# Substitutions in a minibinder against a CYTH domain protein

Our target was a CYTH domain-containing protein from Rhodospirillales: MALEIERRFLVRKDVRHLCRAGVRILQGYLPSDGVSTVRVRIAEERATLTIKSLKRGACREELEYPLALDYARRILRHSCEGRVIEKTRYRHCQDGLCWEIDVFHGENAGLVIAEVELDTPDQTVPLPDWIGAEVTTLRAYGNSALSRAPIRRWSAAAA

Our starting design was a minibinder of 71 residues: MPKIKLPKNKKEEKLLIRALRSLAKAAKNGADAELILELIRQIMKLEGDNASKEVRKAAKKAIKEVEKLMK

Here is the predicted structure of the unmutated complex.
Amino acid sequence: MALEIERRFLVRKDVRHLCRAGVRILQGYLPSDGVSTVRVRIAEERATLTIKSLKRGACREELEYPLALDYARRILRHSCEGRVIEKTRYRHCQDGLCWEIDVFHGENAGLVIAEVELDTPDQTVPLPDWIGAEVTTLRAYGNSALSRAPIRRWSAAAA
Amino acid sequence: MPKIKLPKNKKEEKLLIRALRSLAKAAKNGADAELILELIRQIMKLEGDNASKEVRKAAKKAIKEVEKLMK
Repeated sequence: MALEIERRFLVRKDVRHLCRAGVRILQGYLPSDGVSTVRVRIAEERATLTIKSLKRGACREELEYPLALDYARRILRHSCEGRVIEKTRYRHCQDGLCWEIDVFHGENAGLVIAEVELDTPDQTVPLPDWIGAEVTTLRAYGNSALSRAPIRRWSAAAA
Repeated sequence: MPKIKLPKNKKEEKLLIRALRSLAKAAKNGADAELILELIRQIMKLEGDNASKEVRKAAKKAIKEVEKLMK
């Protein structure tokens, strides 16, 4: 599907009991024109290229292409200029929805974001009690932005 | 399960054209030109006969730009 409809939230409670059999994700961003993103992702043994439009609300267009794993590794090492996100993704299904709980590592360690992909923009989303503030439209919490300005630097900027 | 590739709508086509241009710019700005060239070629191989004339034109232009950096 070329249209991604996704809502994203901070996690406000300890959810370690929901986090079983996670998938380690390494992803990086190629330089772009500022209105689209070009991302290479390795999720264990699968590699993909994803091209996404600028986000409008919860919606963005996306194109996705498979990549050879060794090739994706070379791109991440040589063409992303350190704009790399490392996280572990856990899947948790509740109330007929499947949440992806992303636990960030590295320079974004301490950040936990829950995502839910929707079929329509107006779909009702029951919010579990461990869901905190919605960050769907907050650009600083986007993966591309976090790759350039990780949360560790947010404290340094404030100091 | 057959993976039938539907024709791109106008928004998807514009997104791909922008991405092809952005990849060429990335190579110009220091990203590994050889890796970028191969990425463009793999995208176009996967697009195959479903690629519009505008996408093919953008890809040819991007490839030429990146190839110049390799010389």

Let's begin with the site. The binder's first helix lay across the target's strands, meeting hydrophobic I51 and L63 and acidic E61, and reached a target loop around P31 and D33. Its second helix covered the target's L49, Y65, P66 and Y71.

All the structures and binding effects here were predicted by computer, and none was measured in a laboratory. Each variant was built on the best design so far, which we'll call the reference.

## L46H

The L46H variant was compared with the reference, and its predicted binding was judged equivalent. On the binder's second helix, L46 rested against the target's Y65 and P66. Histidine kept both partners, suggesting that this spot could accept a more polar side chain. The starting design remained the reference.

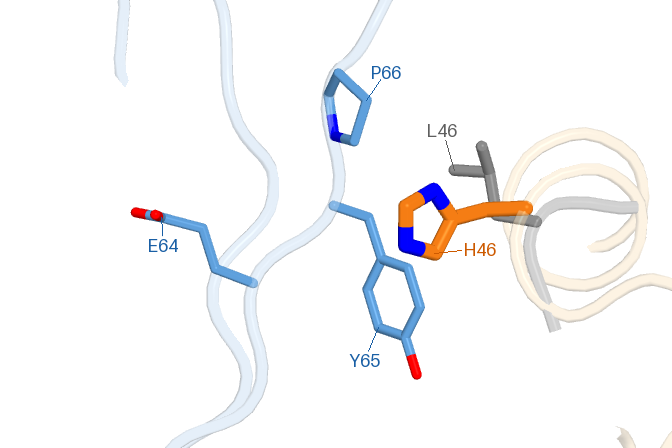
L46H beside target E64, Y65 and P66, with the old side chain in gray, the new one in orange and target residues in blue. Here and below, any dashes link polar atoms that lie close in one sampled model; the text goes by what most predictions agree on, which may be fewer bonds.

## L46A

Against the reference, L46A tied on predicted affinity. Alanine still touched the target's Y65 but no longer reached P66. Removing most of the side chain cost nothing evident, so the proline contact probably contributed little. We kept leucine.

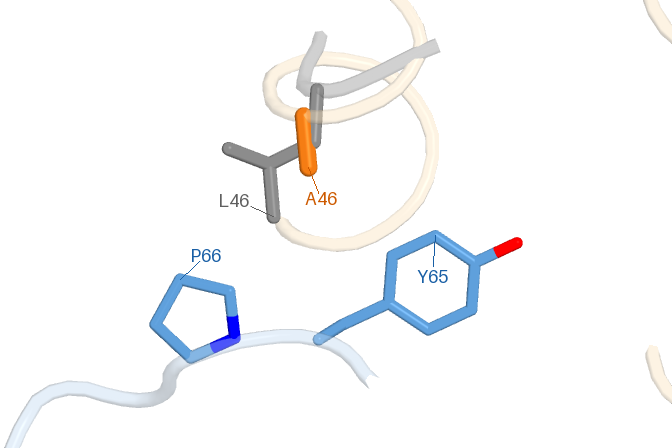
L46A next to target Y65 and P66.

## S22K/L35W

With S22K/L35W, the binder was predicted to underperform the reference. S22, on the first helix, had hydrogen-bonded to the backbone of the target's P31 and D33. Lysine bonded to the backbone of P31 and S36, touched V38 and formed a salt bridge with D33. On the second helix, tryptophan kept L35's packing against target Y71 and R74, but the H78 contact and a backbone hydrogen bond to Y71 disappeared.

Elsewhere, the binder's K8 and E12 left target L63, while its I4 and K5 found new contacts. The bulkier residues may have shifted the fit, though we can't assign the loss to either. The pair was dropped.

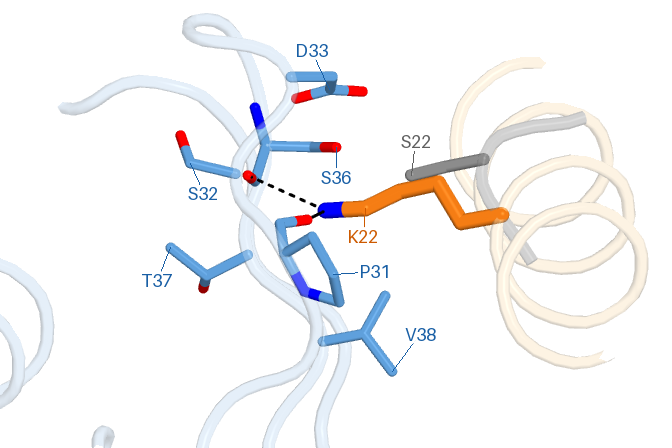
S22K among target P31, D33, S36 and V38.

## E12K

Taken on its own, E12K appeared binding-neutral in the predictions. E12, on the first helix, lay against the target's A2 and L63; lysine kept L63 and exchanged A2 for M1. The binder's K8, K11 and Q42 also lost packing contacts. Since even a charge reversal was tolerated, the negative charge here seemed dispensable. The reference stood.

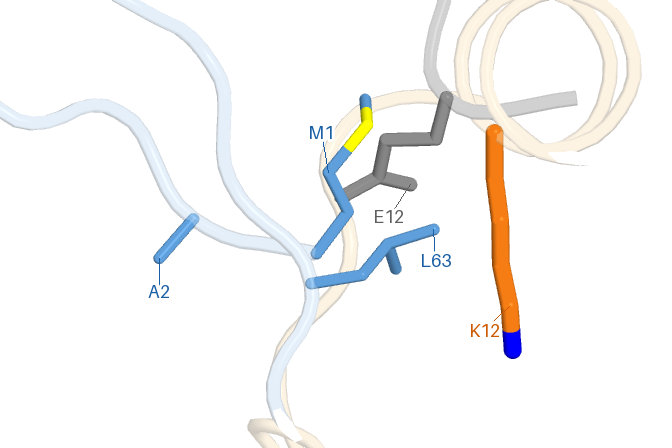
E12K near target M1, A2 and L63.

## K11D/L39F

After K11D/L39F, the predicted affinity was far lower. K11, on the first helix, had formed a salt bridge with the target's E61, and aspartate put like charges side by side instead. L39, on the second helix, had nestled against target L49, Y71 and I75. Phenylalanine traded L49 for L67, and the backbone hydrogen bond to Y71 was lost. Repulsion and a poorly fitting ring were both plausible causes, and this variant couldn't separate them. Neither substitution was kept.

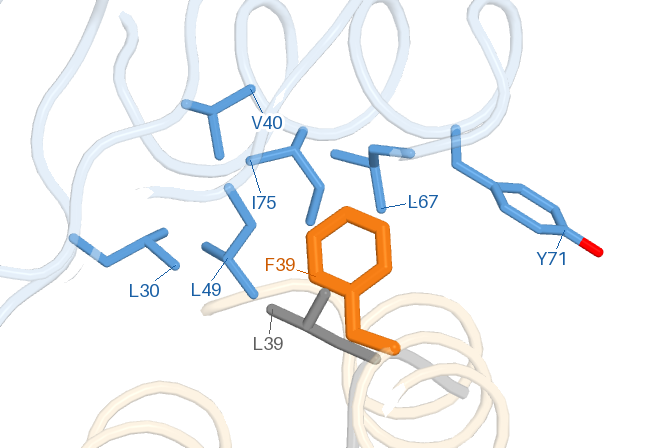
L39F among target L49, L67, Y71 and I75.

## L23Y/L46V

When L23Y/L46V was set against the reference, its computed binding came out equivalent. L23, on the first helix, only grazed the target's L30 and V38, whereas tyrosine settled against V38. Valine at binder position 46 retained target Y65 and P66. The binder's I4 and K5 gained contacts, but its K8, E12 and S22 lost some, so gains and losses may have balanced. The reference was unchanged.

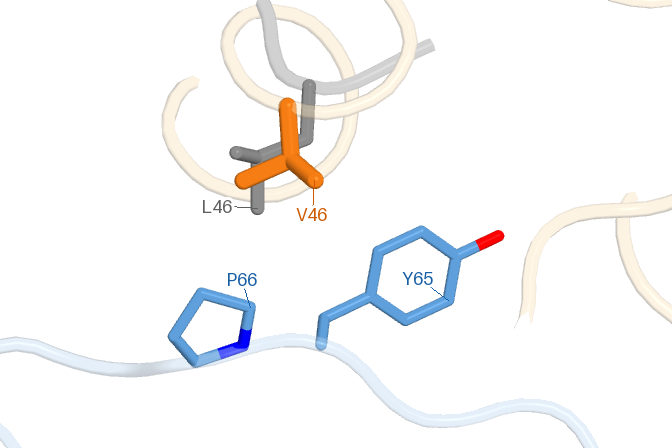
L46V beside target Y65 and P66.

## A19V

The A19V variant tied with the reference on modelled affinity. This first-helix alanine touched the target's I51, and valine reached V38 as well. The binder's R18 also gained a salt bridge to target D33. The contacts don't explain why those additions brought no benefit. Alanine stayed.

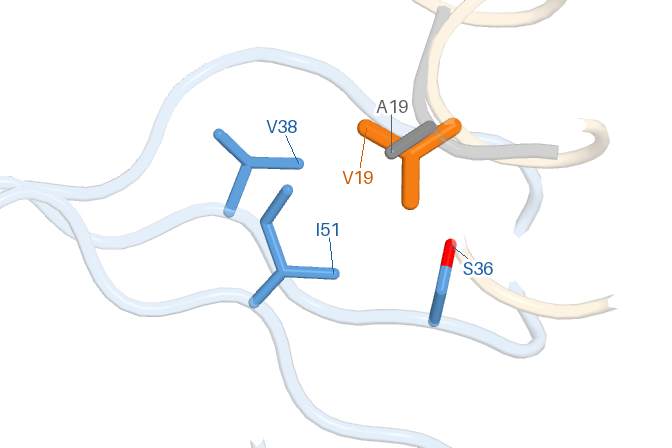
A19V near target S36, V38 and I51.

## E47Y

Assessed with E47Y, the binder fell short of the reference in predicted binding. E47, on the second helix, both hydrogen-bonded to and leaned against the target's Y65, and tyrosine did the same. The differences lay elsewhere: the binder's L15, for example, exchanged target K52 for E62, and its K8 left target L63. Perhaps accommodating the ring disturbed the wider fit, but the local contacts offered no explanation. We kept glutamate.

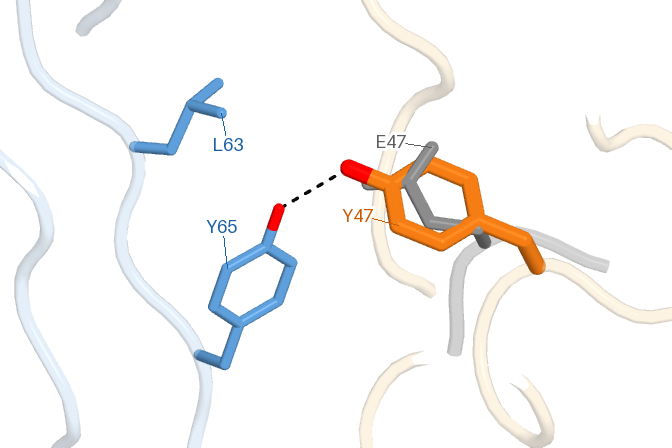
E47Y alongside target L63 and Y65.

## A31T

By itself, A31T appeared to favor binding in the predictions. A31 sat in the loop between the binder's helices, scarcely reaching the target's S79. Threonine, larger by a methyl and a hydroxyl group, packed against that serine. No new hydrogen bond appeared, so the likeliest reading is that it filled a small gap at the edge of the interface. This variant became the reference, and T31 was carried forward.

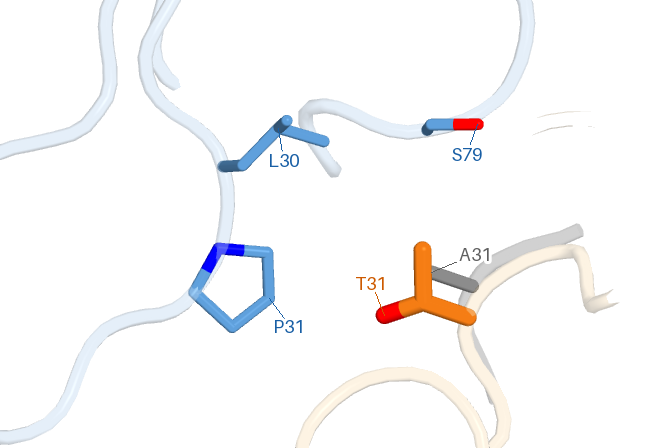
A31T near target L30, P31 and S79.

## L15R

After L15R, the computed affinity was far lower. Consider where this leucine sat: on the first helix, surrounded by the target's I51, K52, S53, E61 and L63. With arginine, the binder could not be placed reliably, so we have no new contacts to interpret. Presumably a long, charged side chain was a poor match for the hydrophobic I51 and L63, even with E61 nearby. Leucine was retained.

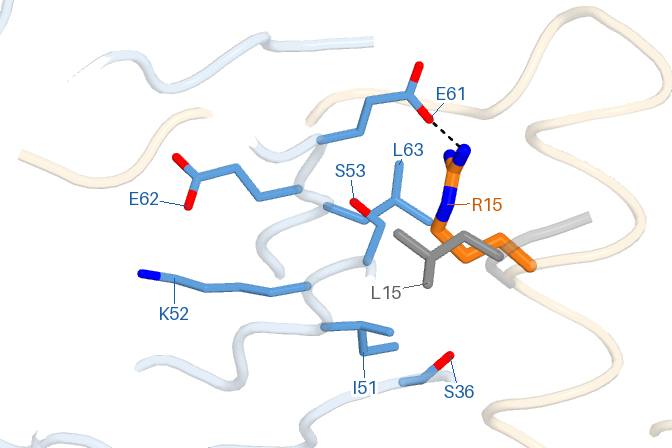
L15R with target I51, K52, S53, E61 and L63.

## A26M

The A26M variant was weighed against the reference, and its predicted binding was judged worse. In the reference, A26 on the first helix just brushed the target's P31. Methionine made fuller contact with L30, P31 and V38, but the binder's T31 came away from target S79. The longer side chain may have propped this end of the binder off the surface, undoing the threonine's gain. It was not adopted.

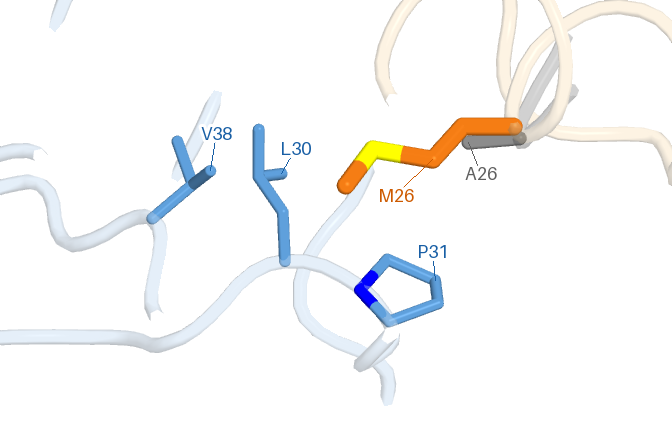
A26M against target L30, P31 and V38.

## K11N/E47M

Against the reference, K11N/E47M lost on predicted affinity. Asparagine hardly reached the target's E61, where K11 had rested. Methionine gave up E47's hydrogen bond to target Y65 and most of the packing too. Contacts near the binder's N-terminus also rearranged. Each helix had lost an interaction, so either substitution could have been responsible, and both were discarded.

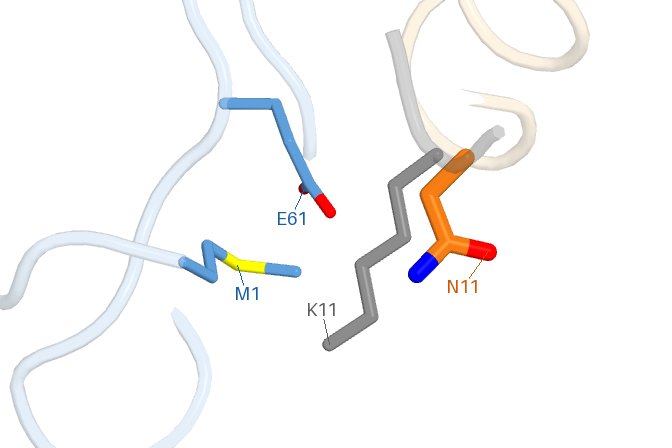
K11N near target M1 and E61.

## K11A

With K11A, the binder was predicted to perform like the reference. Alanine, like asparagine, all but lost contact with the target's E61, so that interaction appeared expendable. This helps us read the previous variant: it points toward E47M as the costlier substitution, although E47M was never tested alone. The reference kept its lysine.

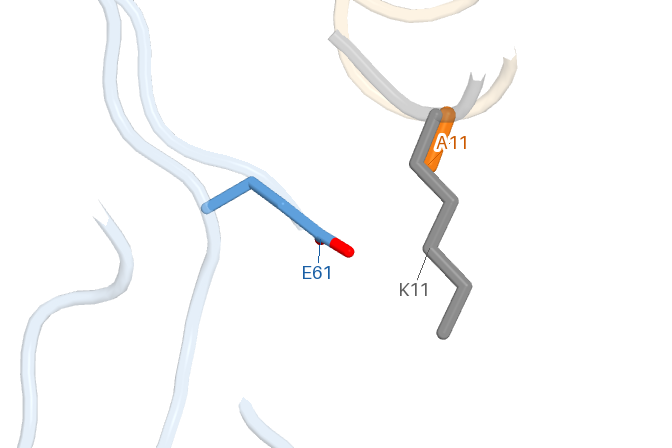
K11A opposite target E61.

## L46F

In isolation, L46F appeared neutral for modelled binding. Phenylalanine lay against the target's Y65 and P66, just as leucine had. With histidine, alanine and now a large hydrophobic ring all tolerated, binder position 46 seemed to ask little of its side chain. The reference did not change.

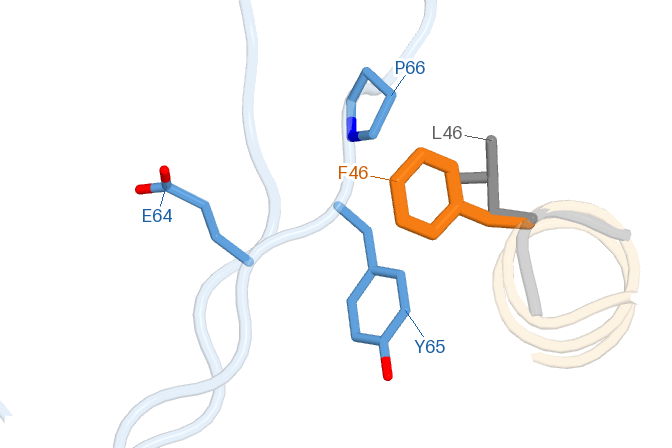
L46F beside target E64, Y65 and P66.

## L39F/I43L

After L39F/I43L, the expected affinity was far lower. Both original residues sat on the second helix and shared the target's L49. Phenylalanine kept L49 and reached L67, but lost the packing and backbone hydrogen bond with target Y71. Leucine at binder position 43 held target Y65 but let go of L49. On the other helix, the binder's L16 left target L63.

Both variants containing L39F had now fared very badly, which suggests the ring was ill suited here, though each carried a second substitution. This pair was rejected.

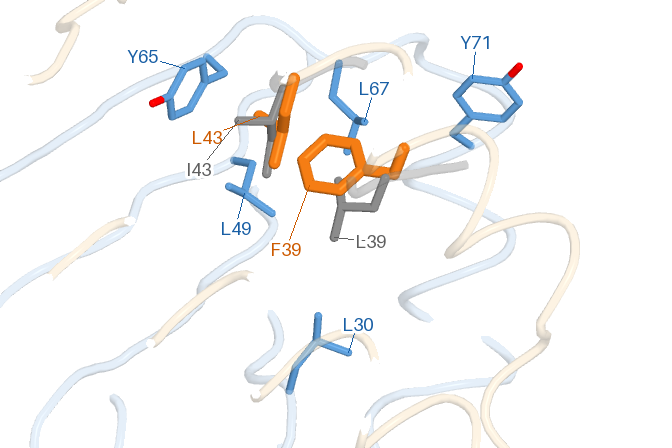
L39F/I43L among target L49, Y65, L67 and Y71.

## E47F

Compared with the reference, E47F was judged far worse in predicted binding. Phenylalanine still touched the target's Y65 but had no polar group to preserve the hydrogen bond. The binder's K8 and L16 also lost target L63, and its E12 lost packing with target A2. Recall that tyrosine kept the bond and suffered a milder setback against its own reference. Together, these results suggest that both hydrogen bonding and side-chain shape mattered. E47 stayed.

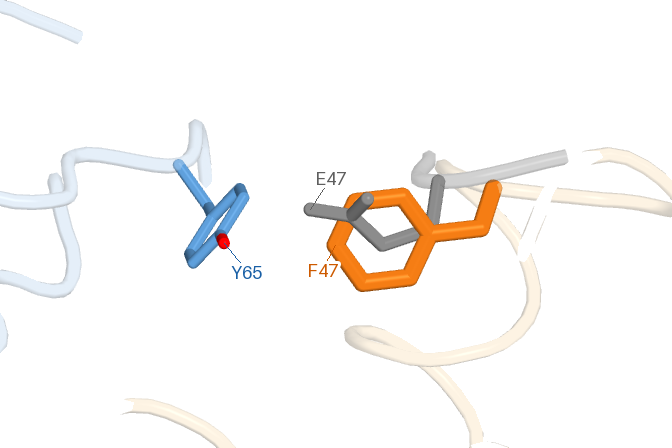
E47F next to target Y65.

## K3R/E12Y

Against the reference, K3R/E12Y tied on computed affinity. K3, in the binder's N-terminal loop, had no consistent partner, while arginine formed salt bridges with the target's E4, E62 and E117. The neighboring binder backbone also hydrogen-bonded to target M1 and L3. Tyrosine at binder position 12 kept target L63 and gained M1, but gave up E12's packing and hydrogen bond with A2.

The binder's K8, K11 and L15 lost contacts as well. Exposed salt bridges often yield little, and pinning down a flexible tail costs entropy, which might explain the tie. Neither substitution went forward.

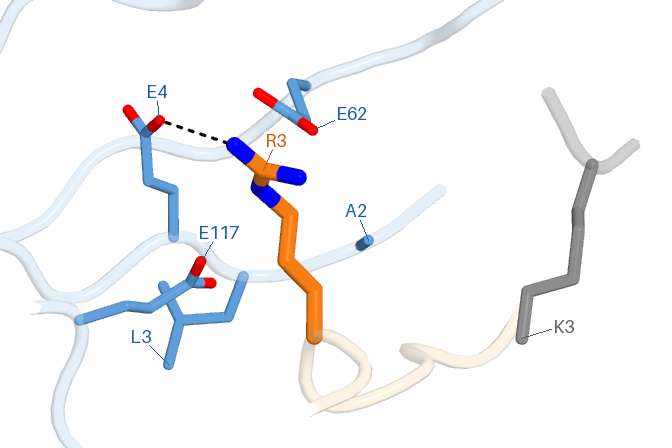
K3R near target E4, E62 and E117, with the old binder laid onto the new pose.

## E12L/S22N

With E12L/S22N, the binder was predicted to outperform the reference. Leucine lost E12's hydrogen bond to the backbone of target A2, but packed against A2, E61 and L63 and removed a negative charge near E61. Farther along the first helix, S22 had bonded to the backbone of target D33; asparagine hydrogen-bonded to S32, D33 and S36. The binder's K8 lost its contact with target L63.

A hydrophobic residue plausibly suited the first site, and an amide, able to donate and accept hydrogen bonds, the polar loop. Neither was tested alone, so the credit belongs to the pair, which became part of the reference.

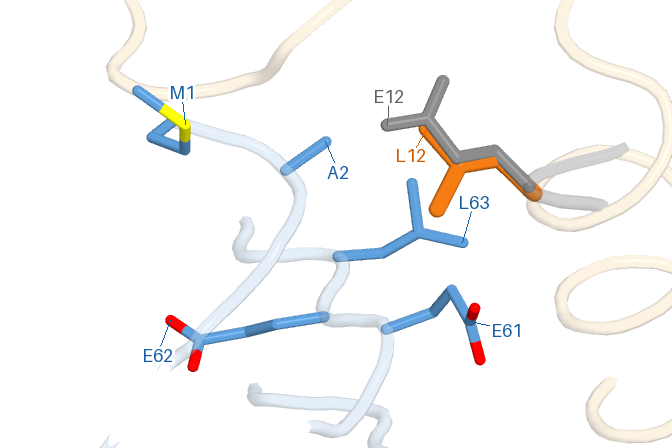
E12L among target A2, E61 and L63.

## E12L/S22N/A31T and what the target wants

The best design overall carried E12L/S22N/A31T. Its predicted binding was far better than the starting design's, and its interface was modelled with confidence.

Here is its sequence: MPKIKLPKNKKLEKLLIRALRNLAKAAKNGTDAELILELIRQIMKLEGDNASKEVRKAAKKAIKEVEKLMK

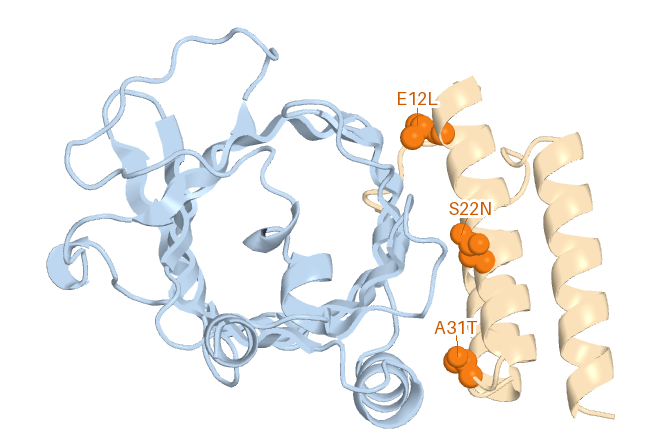
The final complex, with the target in pale blue, the binder in pale orange and the E12L/S22N/A31T side chains as orange spheres.

So what should we take away? The predictions favored an aliphatic center: binder L15 against target I51 and L63, and binder L39 and I43 around target L49, Y65 and Y71. Around it, they favored binder E47 hydrogen-bonding to target Y65, a small residue at binder position 26, and threonine at 31 reaching target S79. They also favored, as a pair, a hydrophobic leucine at 12 and an asparagine at 22 bonding to the target's polar loop.

Binder position 46 was permissive, and alanine at 11 or valine at 19 made no clear difference. The predictions argued against arginine at 15, methionine at 26 and aromatic rings at 47. Less certainly, because they came in pairs, they argued against L39F, I43L, K11D, E47M and S22K/L35W. Additional contacts alone were an unreliable guide: the favored side chains suited the local size and chemistry while leaving the central packing in place.